Substitutions in a minibinder against a DUF2383 domain protein

The target was a DUF2383 domain-containing protein from Eubacteriales, and the sequence used may represent a single domain of it. Its binding site was largely helical, with a methionine-rich hydrophobic centre bordered by polar and charged side chains.

Target sequence: MTGNIELLNYIHQNSEMGQDAINQLIPIVEDDTFKQNLESQFNEYKKIYNKAKTKIQEMDKDAKGINPLSKASSYMMINLKTLLNKSPSHISEMLIQGSTMGTVDITKKLQEYNDADKEILDLGNQLLQFEQRNIEELKRFLH

Starting binder, 76 residues in three helices: SSEELKELEDQLHEVIGEFIETDSLEEAEELLEEFEELLQEYAEVAEEEGDADDENTVINLRRNFYMTKFALEKNQ

A model of the two together, with the target as the first chain:
Amino acid sequence: MTGNIELLNYIHQNSEMGQDAINQLIPIVEDDTFKQNLESQFNEYKKIYNKAKTKIQEMDKDAKGINPLSKASSYMMINLKTLLNKSPSHISEMLIQGSTMGTVDITKKLQEYNDADKEILDLGNQLLQFEQRNIEELKRFLH
Amino acid sequence: SSEELKELEDQLHEVIGEFIETDSLEEAEELLEEFEELLQEYAEVAEEEGDADDENTVINLRRNFYMTKFALEKNQ
């Protein structure tokens, strides 16, 4: 049995988490250049999310969203608005750490499900390459 | 997920709710320590049971924990 649906579900959920995280931060960022970077990153996650969703549907399956506990935990960061250091350098470093963990996690998933179809492995590598580019772009906001 | 994971999920939901409602940095740090302990227990049970969805939940919770912890550490 190939790991097609398992890898697609991870990609779909991870890209949803990425969209949620970015969308929560856009309102608190005041720098226009940083905000435009975040909007670009949101759109990249959305593209990967939609590709994964489409492929799951082609397999006659329903795409699973992130579970309620995962969703609830994502709100912990948003409620730090009064406690969070909102400087571009702090926010970018926080996002770099998140994307770095994401590169490790997708790398492990690609190795775990290395028997998945090439098209699905290619989508996972697209997510990995995007996370790597995201880290490089975010470095521009470090002080 | 199993009954054991559901119990831990209920506890994690309660800690998250308290964290969202607090405006005390000291209380937020204490709640993160409690979250970390529950997350470790959840991760051990999820690994033992081997369900891919539960393991993905661990990945999500762990990432959100570390990002939140980082956000608080620079708030001084």

At the start, binder helix 1 lay along target L69, A72, S73, Y75 and M76. Helix 3 ran from target Y10 and K109, past M101 and M94, to H90, while helix 2 contributed little contact. All structures and binding outcomes described here are computational estimates, and none has been measured. Each design was made from, and compared with, the best one so far, called the parent. Substitutions always refer to the binder.

1. A28M+A71Q replaced two alanines: A28 in helix 2 had no stable contact, and A71 in helix 3 only grazed target L80, L84, H90 and M94. The pair was predicted to strengthen binding and became the parent. M28 reached target T82, while Q71 hydrogen-bonded to the backbone of target M77 and rested against L83 and M94. Target K81 also gained a salt bridge with binder D23 and hydrogen bonds to the backbone of binder I20 and E21. The longer side chains probably filled unused space, although neither can be credited separately.

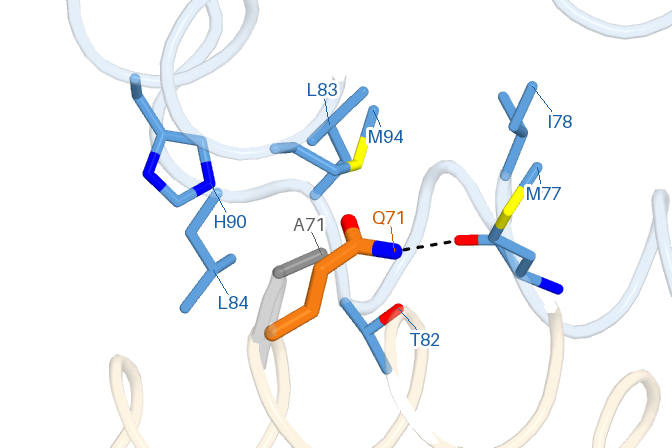
A71Q is shown with target M77, T82, L83 and M94, with the old side chain in gray, the new one in orange and target residues in blue. Each close-up shows one of several predicted models, with close polar atoms joined by dashes; the text counts only contacts that most of the models share.

2. H13I changed a helix 1 histidine that touched target L69. The effect was predicted to be neutral, and the parent was kept. Isoleucine met the same leucine, suggesting that this contact did not need the imidazole ring. The salt bridge between binder D23 and target K81 disappeared without evident cost.

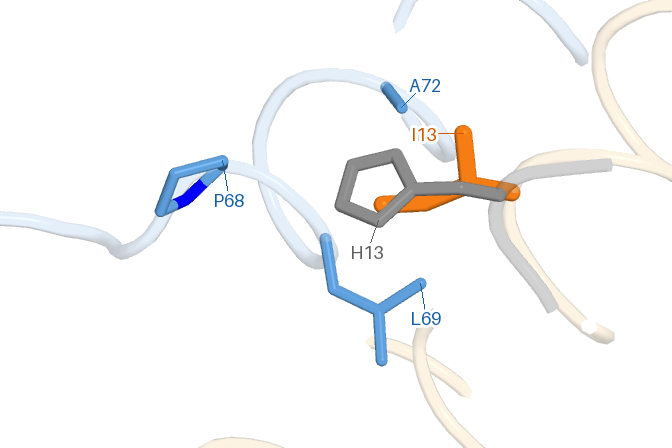
H13I is shown beside target P68, L69 and A72.

3. D23M replaced the loop aspartate that formed that salt bridge with target K81. It was expected to reduce affinity and was not retained. Methionine found no lasting partner, and the backbone of binder I20 and E21 lost its hydrogen bonds to the lysine. Since design 2 tolerated losing the salt bridge, the cost more likely came from disrupting the wider network around target K81.

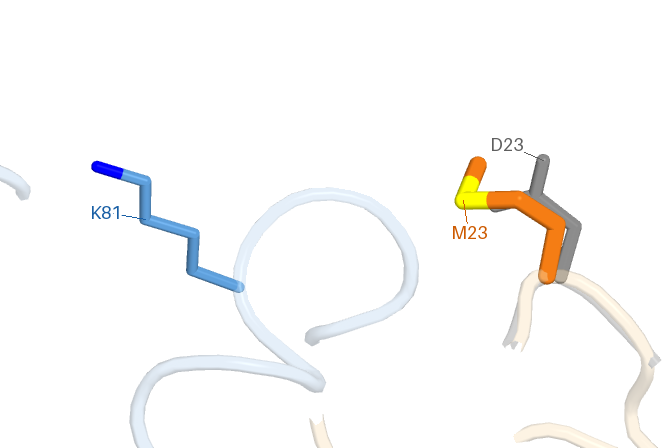
D23M is shown with target K81.

4. F70W enlarged a helix 3 aromatic residue lying against target H90, E93, M94 and Q97. Predicted to stabilize the complex, it was carried forward. Tryptophan kept the same neighbours and may have covered them more fully with its broader ring. Farther away, binder E9 gained a hydrogen bond to target N67, and binder D53 and N56 bonded to target Q13, although binder I59 lost contact with target Y10 and D105.

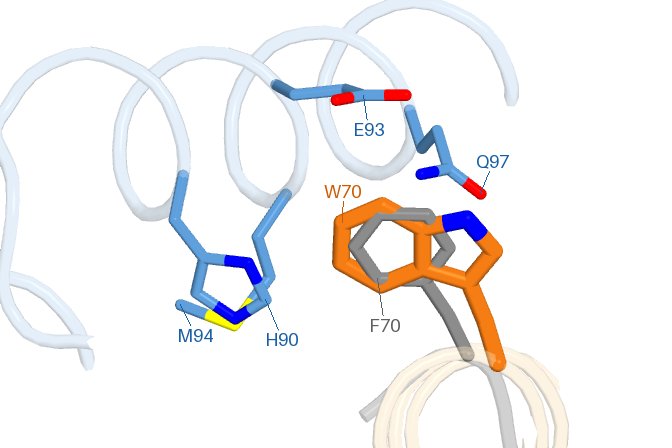
F70W is shown against target H90, E93, M94 and Q97.

5. F35H+D53L altered F35 in helix 2, which touched target M76, and D53 in helix 3, which hydrogen-bonded to target Q13 and paired with target K64. Predicted binding was essentially unchanged, so the parent stood. H35 still met target M76, and L53 leaned on target N9 and K64. New packing may have offset the lost polar interactions, but opposing effects of the two substitutions could not be excluded.

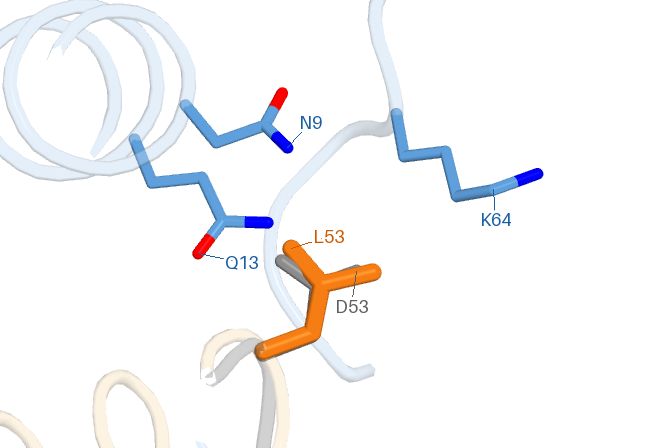
D53L is shown with target N9, Q13 and K64.

6. L32E put a carboxylate in place of a helix 2 leucine that contacted target M76. This was predicted to weaken binding severely, and the design was dropped. E32 made no stable contact, and helix 1 rearranged its contacts: binder I16 left target A72 and S73, and binder F19 left target M76. Burying a charge beside methionine is costly, which probably pushed the binder into a different position.

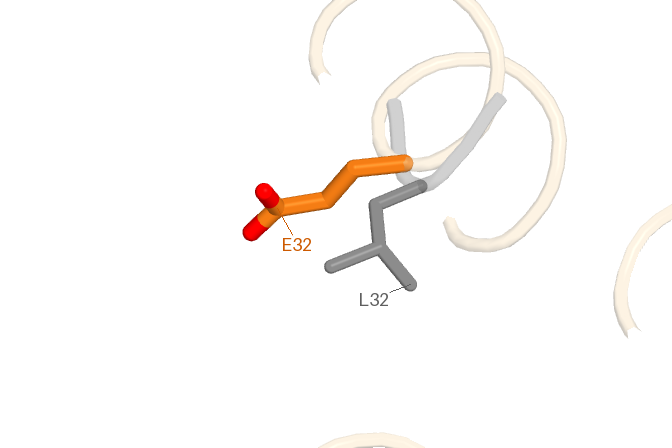
L32E is shown with the old binder laid onto the new pose, where no target residue is near enough to be drawn.

7. E9R+K74R changed E9 in helix 1, which hydrogen-bonded to target N67 and touched L69, and K74 in helix 3, which lay against target H90. The combination was predicted to be deleterious and was set aside. R9 kept target L69 but lost the hydrogen bond, while R74 only brushed target E93. Binder D53 and N56 also lost their bonds to target Q13. The charge reversal, the lost histidine contact or both could have been responsible.

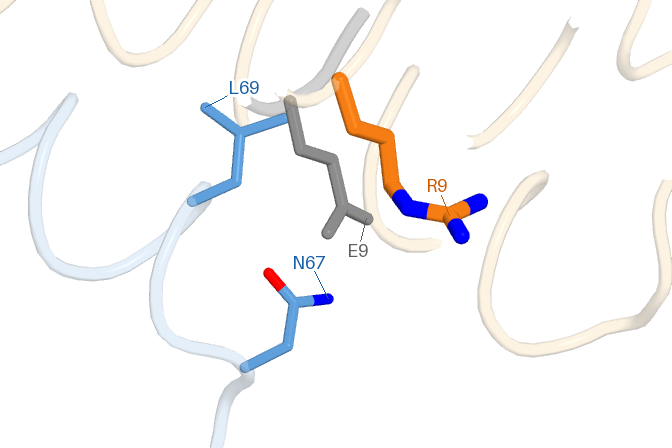
E9R is shown near target N67 and L69.

8. E9L changed the same glutamate alone, placing a hydrophobic side chain by its partners, target N67 and L69. It was expected to reduce affinity, and the parent remained. Leucine touched target L69 but could not hydrogen-bond to N67, and the bonds to target Q13 vanished again. Nonpolar contact was apparently insufficient at this position, suggesting a role for the glutamate's charge or hydrogen bonding.

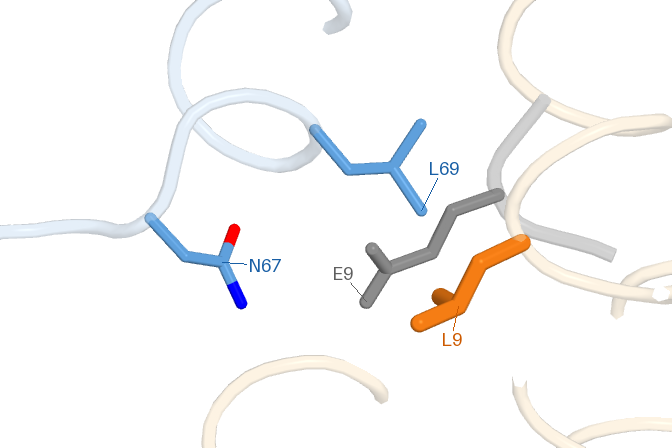
E9L is shown near target N67 and L69.

9. N56L replaced a helix 3 asparagine that touched target Y10 and hydrogen-bonded to target Q13 and K109. Little change in affinity was expected, and the substitution was not kept. Leucine settled against target N9, Y10 and Q13. Being similar in size to asparagine, it may have traded hydrogen bonds for packing of comparable value.

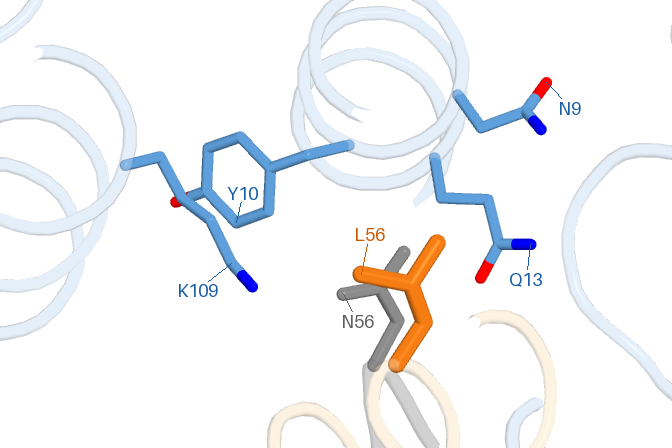
N56L is shown among target N9, Y10, Q13 and K109.

10. L32I exchanged the leucine against target M76 for its isomer. The prediction was neutral, leaving the parent in place. Isoleucine preserved the methionine contact. Together with L32E, this suggested that hydrophobic character mattered more here than exact branching.

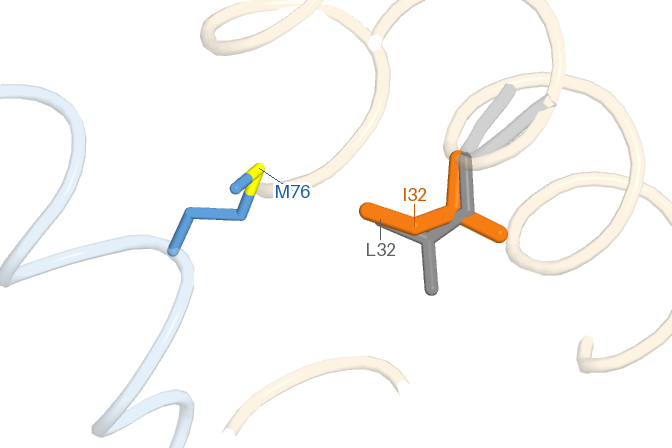
L32I is shown beside target M76.

11. I20N changed a helix 1 residue that touched target Y75 and hydrogen-bonded through its backbone to target K81. It was predicted neither to strengthen nor to weaken binding appreciably and was not adopted. Asparagine gave up the tyrosine contact, gained a hydrogen bond to target N79 and retained the backbone bond. The new polar interaction plausibly compensated for the lost packing.

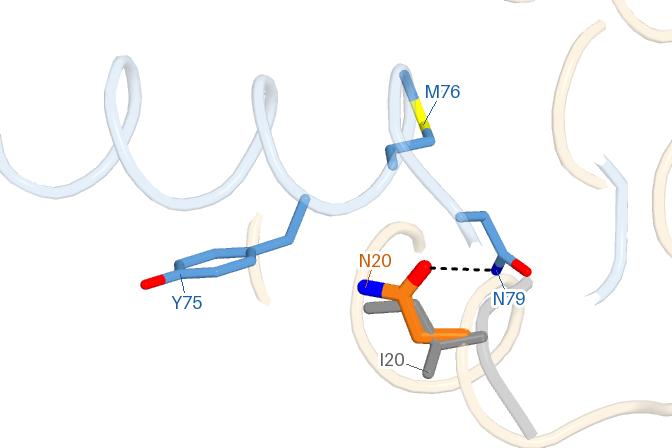
I20N is shown with target Y75, M76 and N79.

12. D23W+R63T replaced two charged residues. D23 paired with target K81, while R63 in helix 3 hydrogen-bonded to target Y10 and N14, lay along M101 and formed a salt bridge with D105. The pair was predicted to destabilize the complex and was discarded. W23 rested against target K81, and T63 retained only target M101. Threonine was probably too short to replace the arginine's polar network, but D23M had also been unfavorable, so the loss could not be assigned to R63T alone.

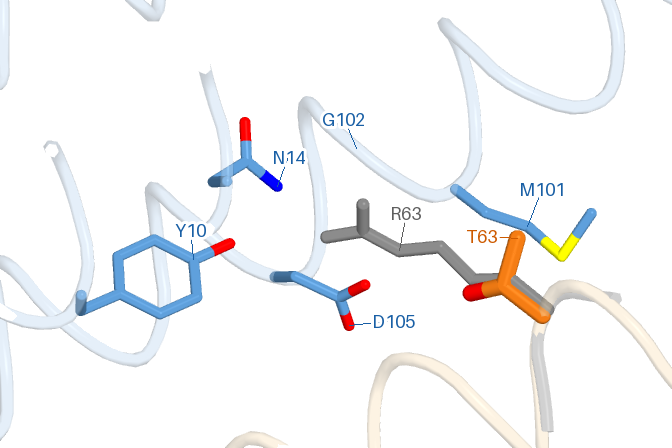
R63T is shown with target Y10, N14, M101, G102 and D105.

13. N60F put an aromatic ring in place of a helix 3 asparagine that touched target M17 and hydrogen-bonded to target S70. It was expected to enhance affinity and became the new parent. Phenylalanine kept contact with both residues and extended to target Y10, Q13 and N14, while binder I59 regained target Y10 and D105. The ring likely filled space between target helices, outweighing the lost hydrogen bond.

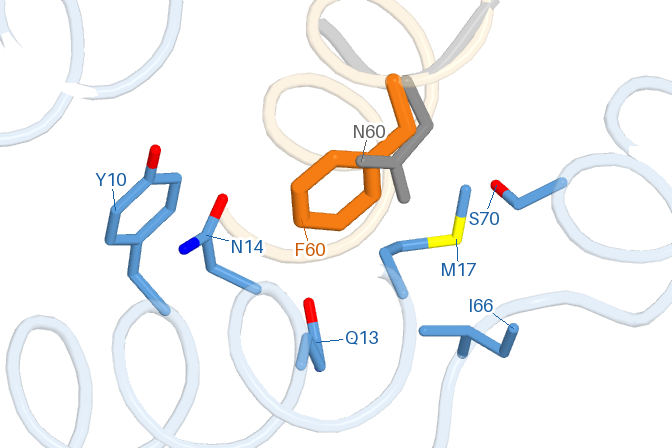
N60F is shown among target Y10, Q13, N14, M17, I66 and S70.

14. F19Y added a hydroxyl to a helix 1 ring that contacted target M76 and T82. Predicted stability of the complex stayed about the same, and the parent was retained. Tyrosine kept only target M76, and binder Q71 moved its hydrogen bond from the backbone of target M77 to that of T82. The hydroxyl found no target partner, which may explain the lack of benefit.

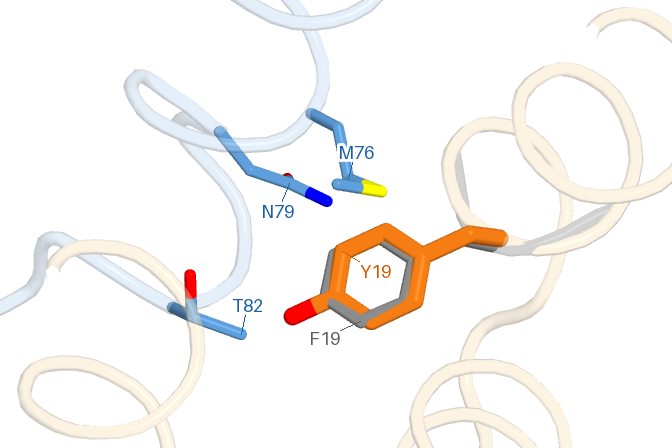
F19Y is shown with target M76, N79 and T82.

15. D53E lengthened the acidic side chain that hydrogen-bonded to target Q13. This was predicted to be neutral and was not carried forward. Glutamate maintained the bond and also touched target K64, but the extra reach apparently offered little.

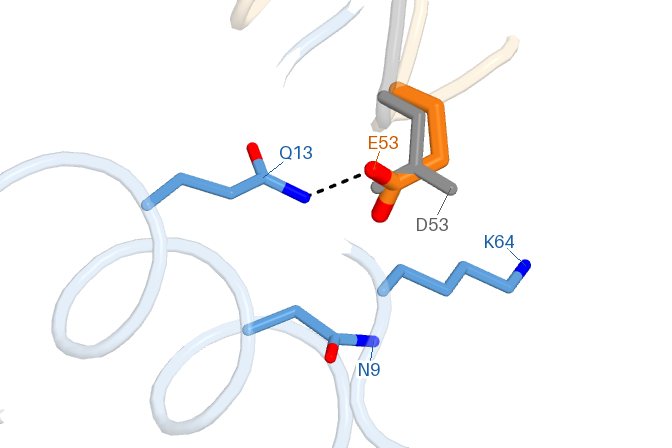
D53E is shown near target N9, Q13 and K64.

16. D53L+L72M replaced that same aspartate, bonded to target Q13, and a helix 3 leucine touching target T82. Affinity was expected to remain similar, so the parent stayed. L53 again met target N9 and K64. M72 had no persistent contact, although neighbouring binder Q71 picked up target T82 and L83, perhaps in compensation. With designs 5 and 15, this pointed to a tolerant position 53.

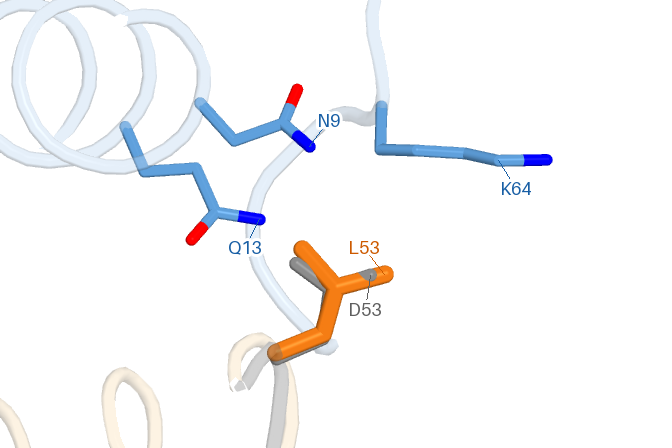
D53L is shown beside target N9, Q13 and K64.

17. E9D shortened the glutamate that hydrogen-bonded to target N67 and touched L69. No clear change in binding was predicted, and the parent was kept. Aspartate retained target L69 but lost the hydrogen bond, and binder Y42 gained contact with that leucine. Because arginine and leucine at position 9 had also lost the bond, negative charge seemed the likelier requirement, although those designs came from an earlier parent.

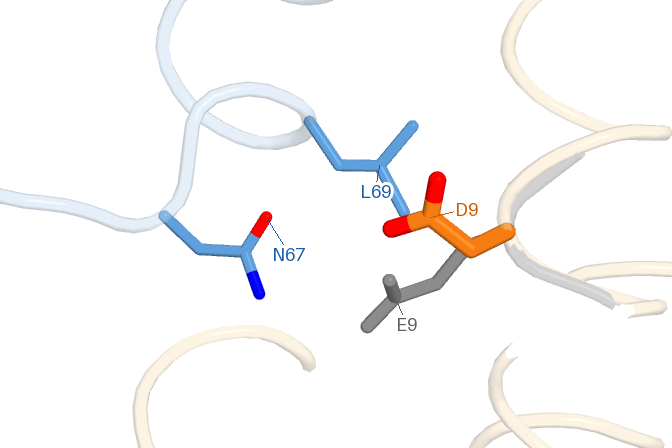
E9D is shown with target N67 and L69.

Design 13 was the best overall. It carried A28M+N60F+F70W+A71Q and was predicted to bind far more strongly than the starting binder, with a confidently modelled interface.

Final sequence: SSEELKELEDQLHEVIGEFIETDSLEEMEELLEEFEELLQEYAEVAEEEGDADDENTVIFLRRNFYMTKWQLEKNQ

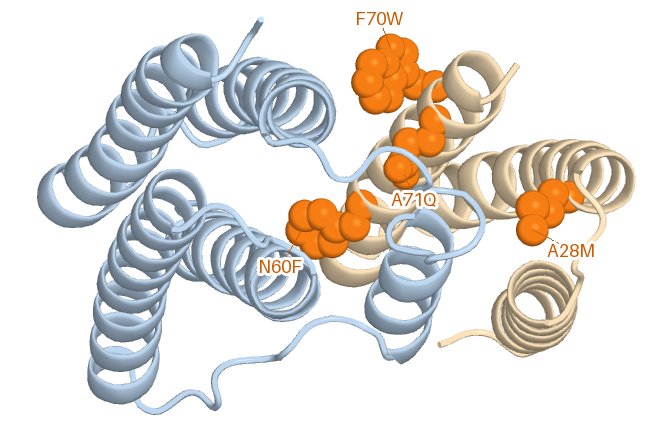
The whole final complex is shown with the target in pale blue, the binder in pale orange and the side chains that differ from the start as orange spheres.

For this target, the predictions favored a binder whose helix 3 carried large aromatic side chains: phenylalanine at position 60, between target Y10, M17 and S70, and tryptophan at 70, over target H90, E93, M94 and Q97. Binder M28 and Q71 were favored as a pair over alanines, reaching the target's K81–T82 loop and M77 backbone respectively. Around target M76, binder I16, F19, L32 and F35 formed a hydrophobic cluster, with either leucine or isoleucine accepted at 32. Binder M67 sat among target M77, M94 and M101, though it and I16 were never varied.

Around this centre, the predictions favored an acidic residue at binder position 9 and aspartate at 23, facing target K81. Arginine at 63, facing target D105, also appeared worth keeping, although it was never changed alone. Binder positions 13, 19, 20, 35, 53, 56 and 72 tolerated the substitutions tried, some only in pairs, without predicted gain. The clearest thing to avoid was a negative charge at binder position 32 beside target M76, followed by replacing the acids at 9 or 23 with hydrophobic side chains.